The target is a DUF4829 domain-containing protein from Actinomadura.

Target sequence: MSQAAVQVMWTVDAAIDRGQGDAYRRARPFLTPEYAARSDAQPLGAVPSAWRDHRAYARVRLAPQTPEDGVPPDNARTAHRQWEVTVTPVGRDGWKGPSTRAVAFVTLTRGAGDAWRVSGVTTA

Starting nanobody, numbered sequentially along its chain: QVQLVESGGGLVQAGGSLRLSCAASGFTLSTAILWWYRQAPGKEREWVAAIDVKKGDTWYADSVKGRFTISRDNAKNTVYLQMNSLKPEDTAVYYCNVLTPDDDGFSGLYWGQGTQVTVSA

Predicted complex (target, then binder):
């Protein structure tokens, strides 16, 4: 659930995608409709020119983390997950860009009788 | 050699059924996330259905919910899209797309070539 959504959101391919928003769009099955609509309205970063120059794609690795202090425990309708995200760009011409790291803070919600979906992602 | 091959498309009358297949070779689907997309002439590609193959969780677009069912057969390294109660507006080229981790825990993204589905009135 949260792992799949985060994996997809960070998996950008400059040969296919015009920007981060195209990767986000692939994650729509995992998002609540409200969050999907909100994400479409917000500008997401463009693919860096170095990635386009090398036709680079993201190699993405996720590591689970213990949630921050003050995050509520899971219940029947709400869950919280935290992932360290490592992205290594790899060019189709053999170029390898610097790895970057981020932390994704994921909120999951479930309506009555529905599957869990991601209702928010923030980063640090 | 890594390949995704869609099959099972064709011409069908409205109200009919088709089953599409997405078969992988050169890698295993059992831990993948797989999407079905479709693209009608002159329109943008739209998402149809998705499956987390490892867990069996499925998701559907509102336009196909209740009519389409995604399933897996790990022994055949294949994912299916069962399409029932087909409508002319379901006419499109259907593609599968796969995100799968490699042994290092990084992800690879793959697309198939597509299979044509035509639904006549």
């Amino acid at each position: 659930m949260s792992q799949a959504a985060v994996q997809v959101m960070w998996t950008v391919d400059a040969a296919i995608d015009r920007g981060q928003g195209d990767a986000y769009r692939r994650a729509r099955p995992f998002l609540t409709p409200e969050y999907a609509a909100r994400s479409d309205a917000q500008p997401l970063g463009a693919v860096p020119s170095a990635w386009r120059d090398h036709r680079a794609y993201a190699r993405v690795r996720l590591a689970p983390q213990t949630p921050e202090d003050g995050v509520p425990p899971d219940n029947a309708r709400t869950a919280h997950r935290q992932w360290e995200v490592t992205v290594t760009p790899v060019g189709r011409d053999g170029w390898k860009g610097p790895s970057t790291r981020a932390v994704a803070f994921v909120t999951l919600t479930r309506g009555a009788g529905d599957a869990w979906r991601v209702s928010g992602v923030t980063t640090a | 050699q890594v390949q995704l091959v869609e099959s099972g498309g064709g011409l069908v009358q409205a109200g009919g059924s088709l089953r599409l297949s997405c078969a992988a070779s050169g890698f295993t689907l059992s831990t993948a996330i797989l999407w079905w997309y479709r693209q009608a002439p002159g329109k943008e590609r739209e998402w149809v259905a998705a499956i987390d193959v490892k867990k069996g969780d499925t998701w559907y677009a509102d336009s196909v919910k209740g009519r389409f069912t995604i399933s897996r057969d790990n022994a055949k390294n294949t994912v299916y899209l069962q399409m029932n109660s087909l409508k002319p507006e379901d006419t499109a080229v259907y593609y599968c797309n796969v995100l799968t981790p490699d042994d290092d825990g990084f992800s690879g993204l793959y697309w198939g070539q597509g299979t044509q589905v035509t639904v006549s009135a």

All structures and effects on binding described here are a prediction model's presumably reasonable guesses, not measurements.

## Trial 1: A50H and K55W

What happens when the binder's CDR2 gains aromatic rings through A50H and K55W? The pair is predicted to be harmful, so the starting design remains the parent, the design on which new substitutions are made.

In the parent, Ala50 rests against the target's Pro29, while Lys55 only grazes its Met1. The variant cannot be placed reliably on the target. Histidine may be too bulky beside the proline, but either substitution could be responsible.

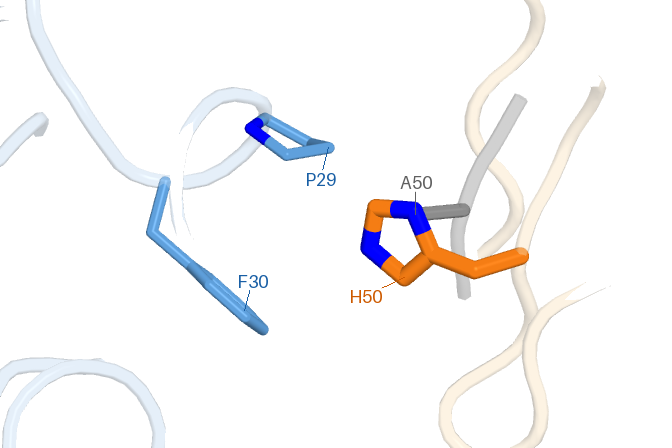
A50H is shown beside the target's Pro29 and Phe30, with the old side chain gray, the new one orange and target residues blue. Throughout, dashed lines are the polar contacts of just the one model drawn; the description keeps to bonds found in a majority of the models.

## Trial 2: N97W and L109D

How does the binder fare with N97W and L109D in CDR3? Together they are predicted to be harmful, and neither is kept.

The parent's Leu109 lies against the target's Arg26, which binder Asn97 just reaches. Aspartate might seem a natural partner for arginine, yet no dependable binding arrangement emerges. Lost nonpolar contact or crowding by tryptophan could explain this.

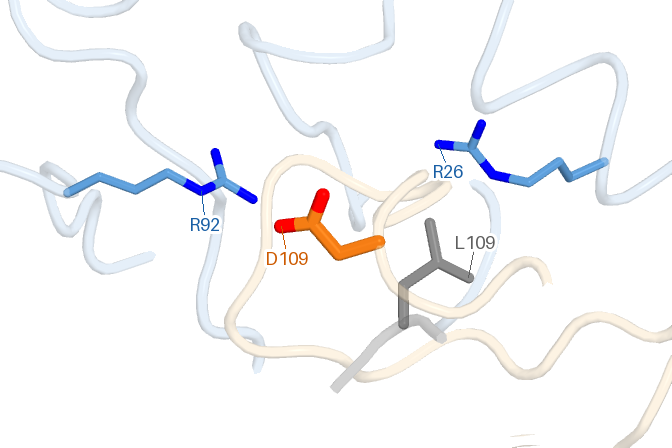
L109D is shown near the target's Arg26 and Arg92, with the variant laid onto the parent's pose.

## Trial 3: S107T

Does adding a methyl group in CDR3 through S107T matter? It is predicted to be harmless but no real gain, so the parent stays.

Like serine, threonine touches the target's Gln7 and hydrogen-bonds to it. A backbone hydrogen bond with target Val60 also appears, without an evident benefit. The position seems to have room for either small side chain.

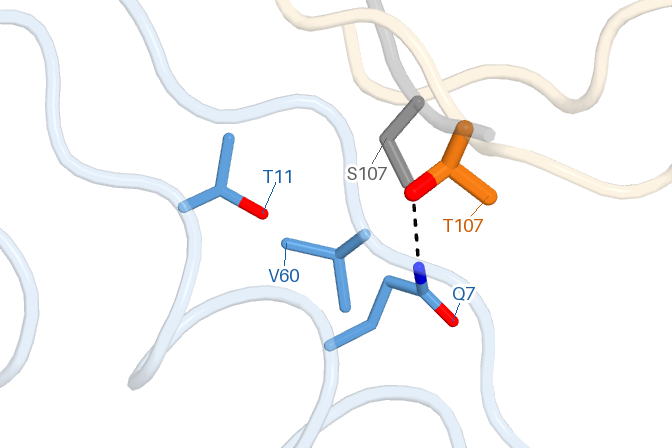
S107T is shown with the target's Gln7, Thr11 and Val60.

## Trial 4: L99Y

What if L99Y puts an aromatic ring in CDR3? The substitution is predicted to be harmful and is dropped.

Binder Leu99 nestles against Gln7 and Val8 on a target helix, and Thr11 just beyond it. With tyrosine, the binder's placement becomes uncertain. A long, rigid ring with a polar tip probably fits this spot less well than leucine does.

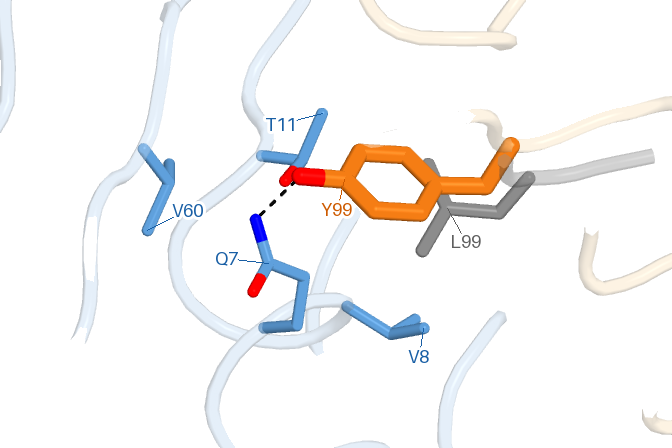
L99Y is shown among the target's Gln7, Val8, Thr11 and Val60.

## Trial 5: L99R

And what of a flexible, charged side chain there, as in L99R? This too is predicted to be harmful, so leucine stays.

No trustworthy complex replaces the one in which leucine meets the target's Gln7, Val8 and Thr11. Burying a charge beside valine is likely costly. Since arginine and tyrosine are both longer and more polar than leucine, size or polarity could account for both results.

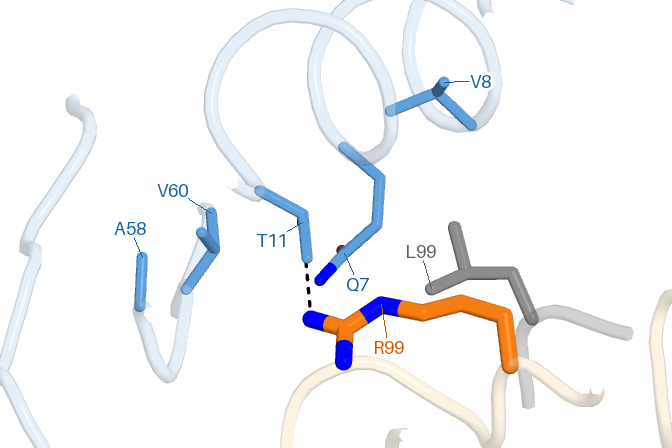
L99R is shown with the target's Gln7, Val8, Thr11, Ala58 and Val60.

## Trial 6: L109N

What does a neutral amide do in CDR3, with L109N made alone? It is predicted to be harmful, leaving the parent unchanged.

Leucine leans on the target's Arg26, whereas the asparagine variant has no well-defined position on the target. A short polar side chain may offer too little nonpolar surface here, which would also fit the aspartate in trial 2.

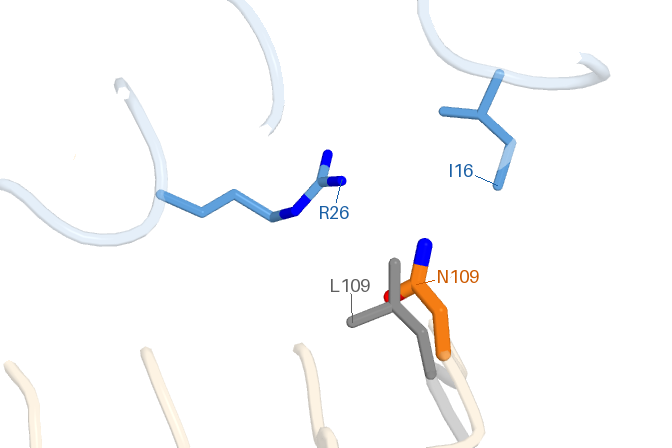
L109N is shown near the target's Ile16 and Arg26, with the variant superimposed on the parent's pose.

## Trial 7: F106W and L109Y

What comes of enlarging two CDR3 side chains with F106W and L109Y? The combination is predicted to be very helpful and becomes the parent.

Binder Trp106 retains phenylalanine's contacts with the target strand bearing Arg59, Val60 and Arg61, and extends to Thr86 and Thr88. Binder Tyr109 trades the target's Arg26 for its Thr11, Asp13 and Tyr57, hydrogen-bonding to the aspartate. Elsewhere, binder Trp35 now lies against target Arg26 and leaves Phe30, while binder Trp47 and Ala50 part from target Pro29.

The broader reach of the new rings plausibly outweighs these losses, though neither substitution can be credited alone.

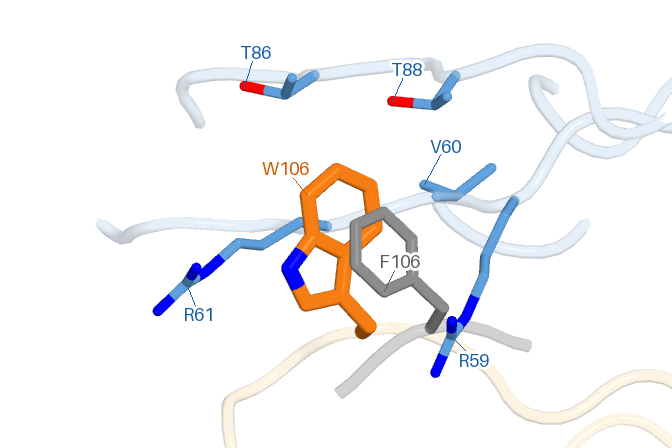
F106W is shown with the target's Arg59, Val60, Arg61, Thr86 and Thr88.

## Trial 8: D102E

Does lengthening an acidic CDR3 side chain through D102E make a difference? It is predicted to be helpful and is carried forward.

Binder Asp102 formed a salt bridge with target Arg59 in the starting design, but has no consistent partner in this parent. Glutamate just brushes that arginine. Meanwhile, binder Tyr37 loses touch with target Arg26, as does binder Trp106 with target Thr86. Longer reach toward a positive charge may help, but so faint a contact does not fully explain the gain.

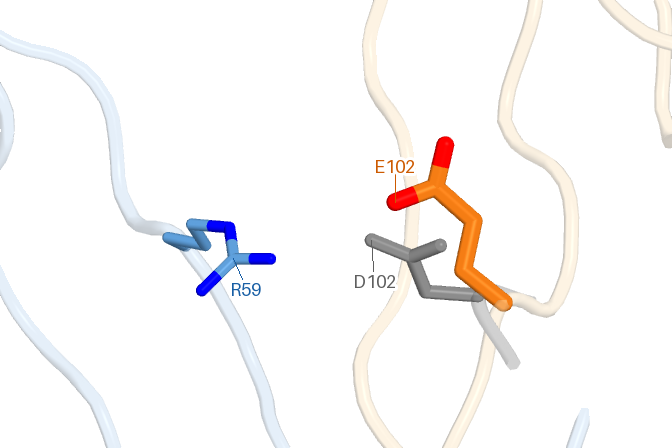
D102E is shown beside the target's Arg59.

## Trial 9: K55F and W106D

How do K55F in CDR2 and W106D in CDR3 play out? They are predicted to be very harmful, and both are discarded.

The parent's Lys55 scarcely meets the target's Met1, while its Trp106 covers target Arg59, Val60 and Arg61. The variant yields no reliable complex. Losing the broad ring seems the likelier cause, even with arginines nearby to attract aspartate, but the substitutions are not tested separately.

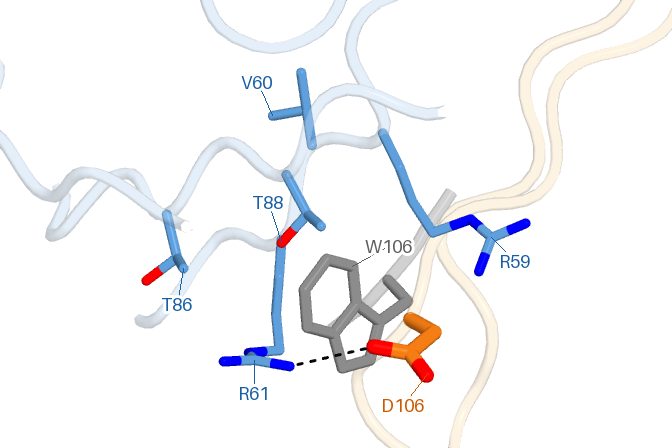
W106D is shown with the target's Arg59, Val60, Arg61, Thr86 and Thr88.

## Trial 10: V53G and S107A

What follows from trimming side chains with V53G in CDR2 and S107A in CDR3? The pair is predicted to be harmless, with no clear advantage, and is not adopted.

Binder position 53 makes no lasting target contact either way. Binder Ala107 gives up serine's side-chain hydrogen bond to the backbone of target Val60, but preserves the bond between their backbones and touches target Gln7. Binder Tyr37 gains a hydrogen bond to target Arg26, while binder Leu99 leaves that glutamine. These exchanges may roughly cancel.

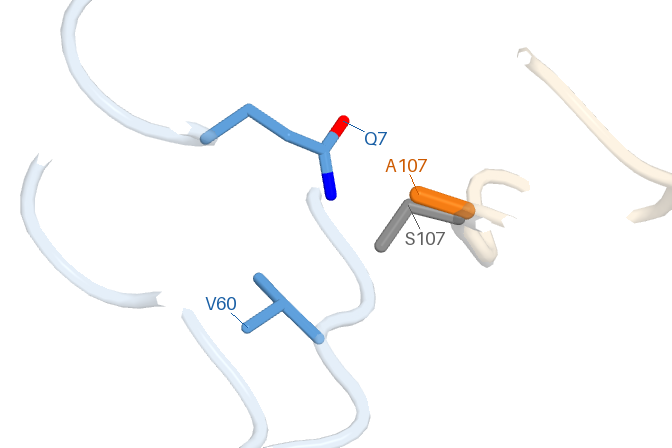
S107A is shown with the target's Gln7 and Val60.

## Trial 11: W35Y and G105Y

What if tyrosine enters both CDR1 and CDR3, through W35Y and G105Y? This is predicted to be very harmful, so the parent stands.

Binder Trp35 touches the target's Val8, whereas tyrosine lies against target Arg26 and hydrogen-bonds to its backbone. Binder Gly105 shares a backbone hydrogen bond with target Leu62, which tyrosine exchanges for contact with target Arg61. Glycine may allow a backbone shape needed for pairing with this strand, although the lost valine contact could matter too.

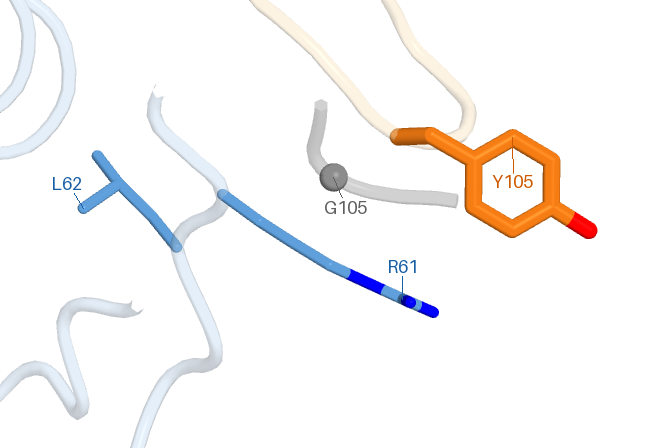
G105Y is shown beside the target's Arg61 and Leu62.

## Trial 12: I33N and D104S

How does the binder respond to I33N in CDR1 and D104S in CDR3? These substitutions are predicted to be harmful and are left behind.

Binder Ile33 sits against the target's Phe30, while asparagine only skims that ring and target Ala4. Binder Ser104 keeps a backbone hydrogen bond to target Arg61 but cannot form aspartate's salt bridge with it. Weaker hydrophobic contact, the missing charge pair or both may be the cause.

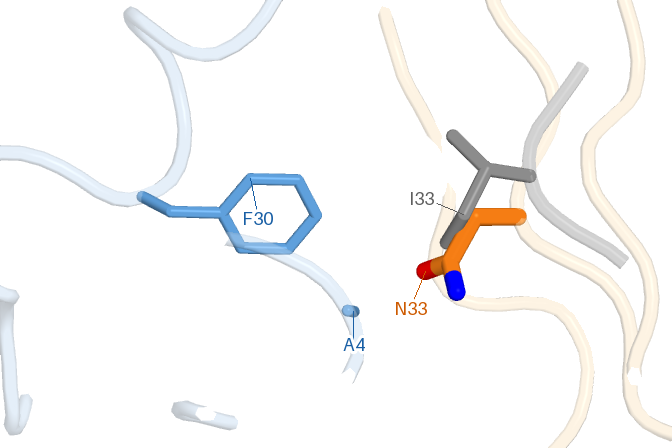
I33N is shown with the target's Ala4 and Phe30.

## Trial 13: S107A and G108T

What happens when S107A is paired with its CDR3 neighbor G108T? The pair is predicted to be helpful, and both enter the parent.

Binder Ala107 again loses serine's side-chain hydrogen bond, touches target Gln7 and stays backbone-paired with target Val60. Binder Thr108 reaches the target's Tyr57, where glycine had no regular partner, while binder Tyr109 releases both that residue and target Asp13. Binder Trp35 regains target Phe30 and a hydrogen bond to the backbone of Arg26, and binder Trp47 returns to target Pro29.

Trial 10 hints that threonine makes the difference, but it included V53G, and G108T is never tried alone.

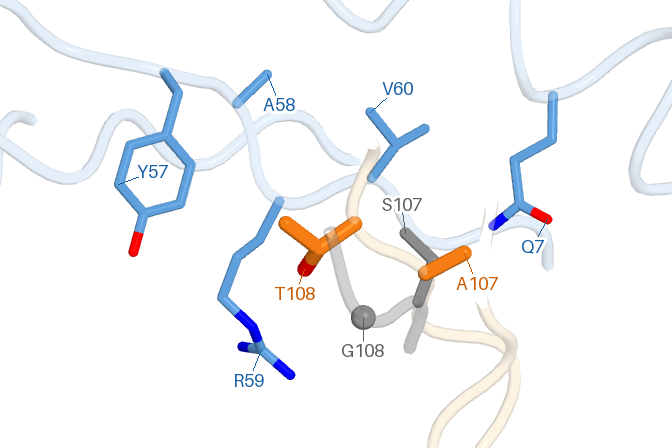
S107A and G108T are shown with the target's Gln7, Tyr57, Ala58, Arg59 and Val60.

## Trial 14: T31N and W59M

Where do T31N in CDR1 and W59M in CDR2 lead? Together they are predicted to be very harmful, and neither is retained.

Neither residue at binder position 31 engages the target consistently. Binder Met59 keeps tryptophan's contacts with target Pro29 and Phe30 and adds Arg117, while binder Trp35 settles against target Arg26. However, binder Thr108 and Tyr109 lose the target's Tyr57 and Val8, respectively. A flat ring may suit proline and phenylalanine better than a flexible chain does, but the contacts do not clearly explain so large a drop.

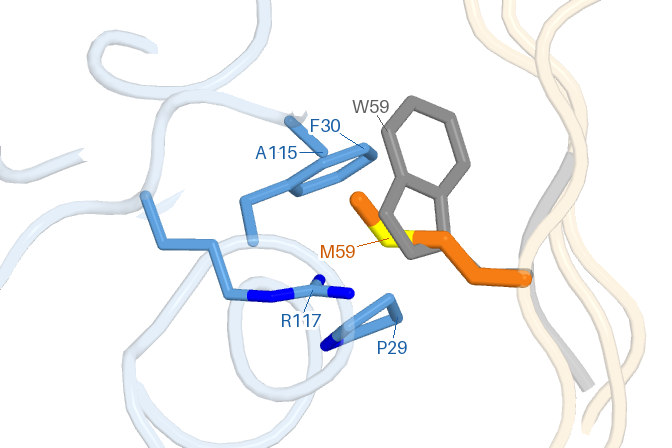
W59M is shown with the target's Pro29, Phe30, Ala115 and Arg117.

## Trial 15: L99V and E102D

What does shortening two CDR3 side chains with L99V and E102D do? It is predicted to be very harmful, and the parent is kept.

Binder Leu99 spans the target's Ala4, Gln7 and Val8, but valine reaches only Gln7. Either acid at binder position 102 forms a salt bridge with target Arg59. Binder Trp35 rests against target Arg26 but loses its hydrogen bond there and its contact with Phe30, and binder Asp104 loses its salt bridge to target Arg61.

Poorer coverage of the helix is a plausible cause, though reversing the helpful substitution of trial 8 may contribute.

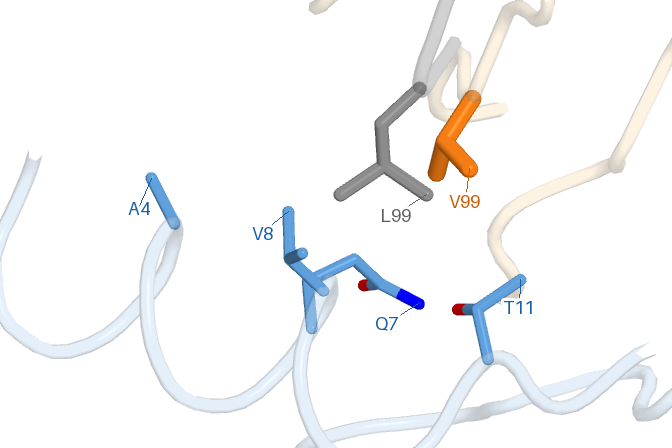
L99V is shown with the target's Ala4, Gln7, Val8 and Thr11.

## What the predictions favor

The best design comes from trial 13. It carries D102E, F106W, S107A, G108T and L109Y, which together are predicted to be very helpful relative to the start, and its interface is modelled with confidence.

Final sequence: QVQLVESGGGLVQAGGSLRLSCAASGFTLSTAILWWYRQAPGKEREWVAAIDVKKGDTWYADSVKGRFTISRDNAKNTVYLQMNSLKPEDTAVYYCNVLTPEDDGWATYYWGQGTQVTVSA

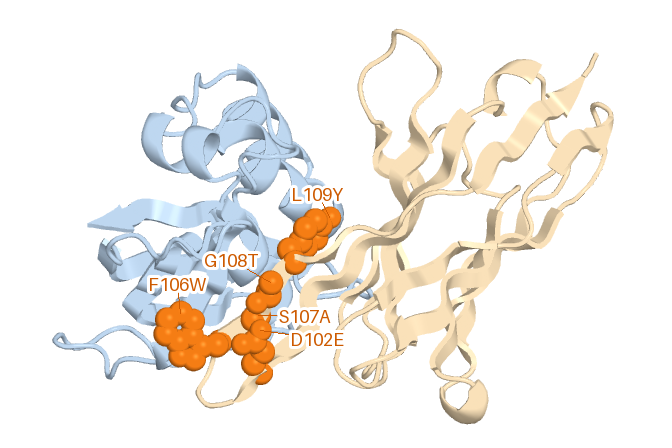
The final complex is shown with the target pale blue, the binder pale orange and the side chains that differ from the start as orange spheres.

Along the target strand from Tyr57 to Leu62, the predictions favor a CDR3 that pairs backbones through small residues, Gly105 and Ala107, and supplies a broad aromatic ring at 106. Serine and threonine also appear tolerated at 107. Acidic Glu102 and Asp104 on the binder complement the target's Arg59 and Arg61, while binder Thr108 meets target Tyr57.

Against the target helices bearing Ala4, Gln7, Val8, Arg26, Pro29 and Phe30, they favor hydrophobic and aromatic binder residues: Ile33, Trp35, Trp59, Leu99 and Tyr109. In the binder's framework, Trp47 and Trp111 cover target Pro29 and Ile16, and Glu44 pairs with target Arg18, though no trial changes these.

The predictions argue most directly against long, more polar side chains at binder position 99 and short polar ones at 109. With less certainty, because the substitutions came in pairs, they also disfavor shortening Leu99, enlarging Ala50 or Gly105, making Ile33 polar, removing the charge of Asp104, or replacing the tryptophans at 35, 59 and 106.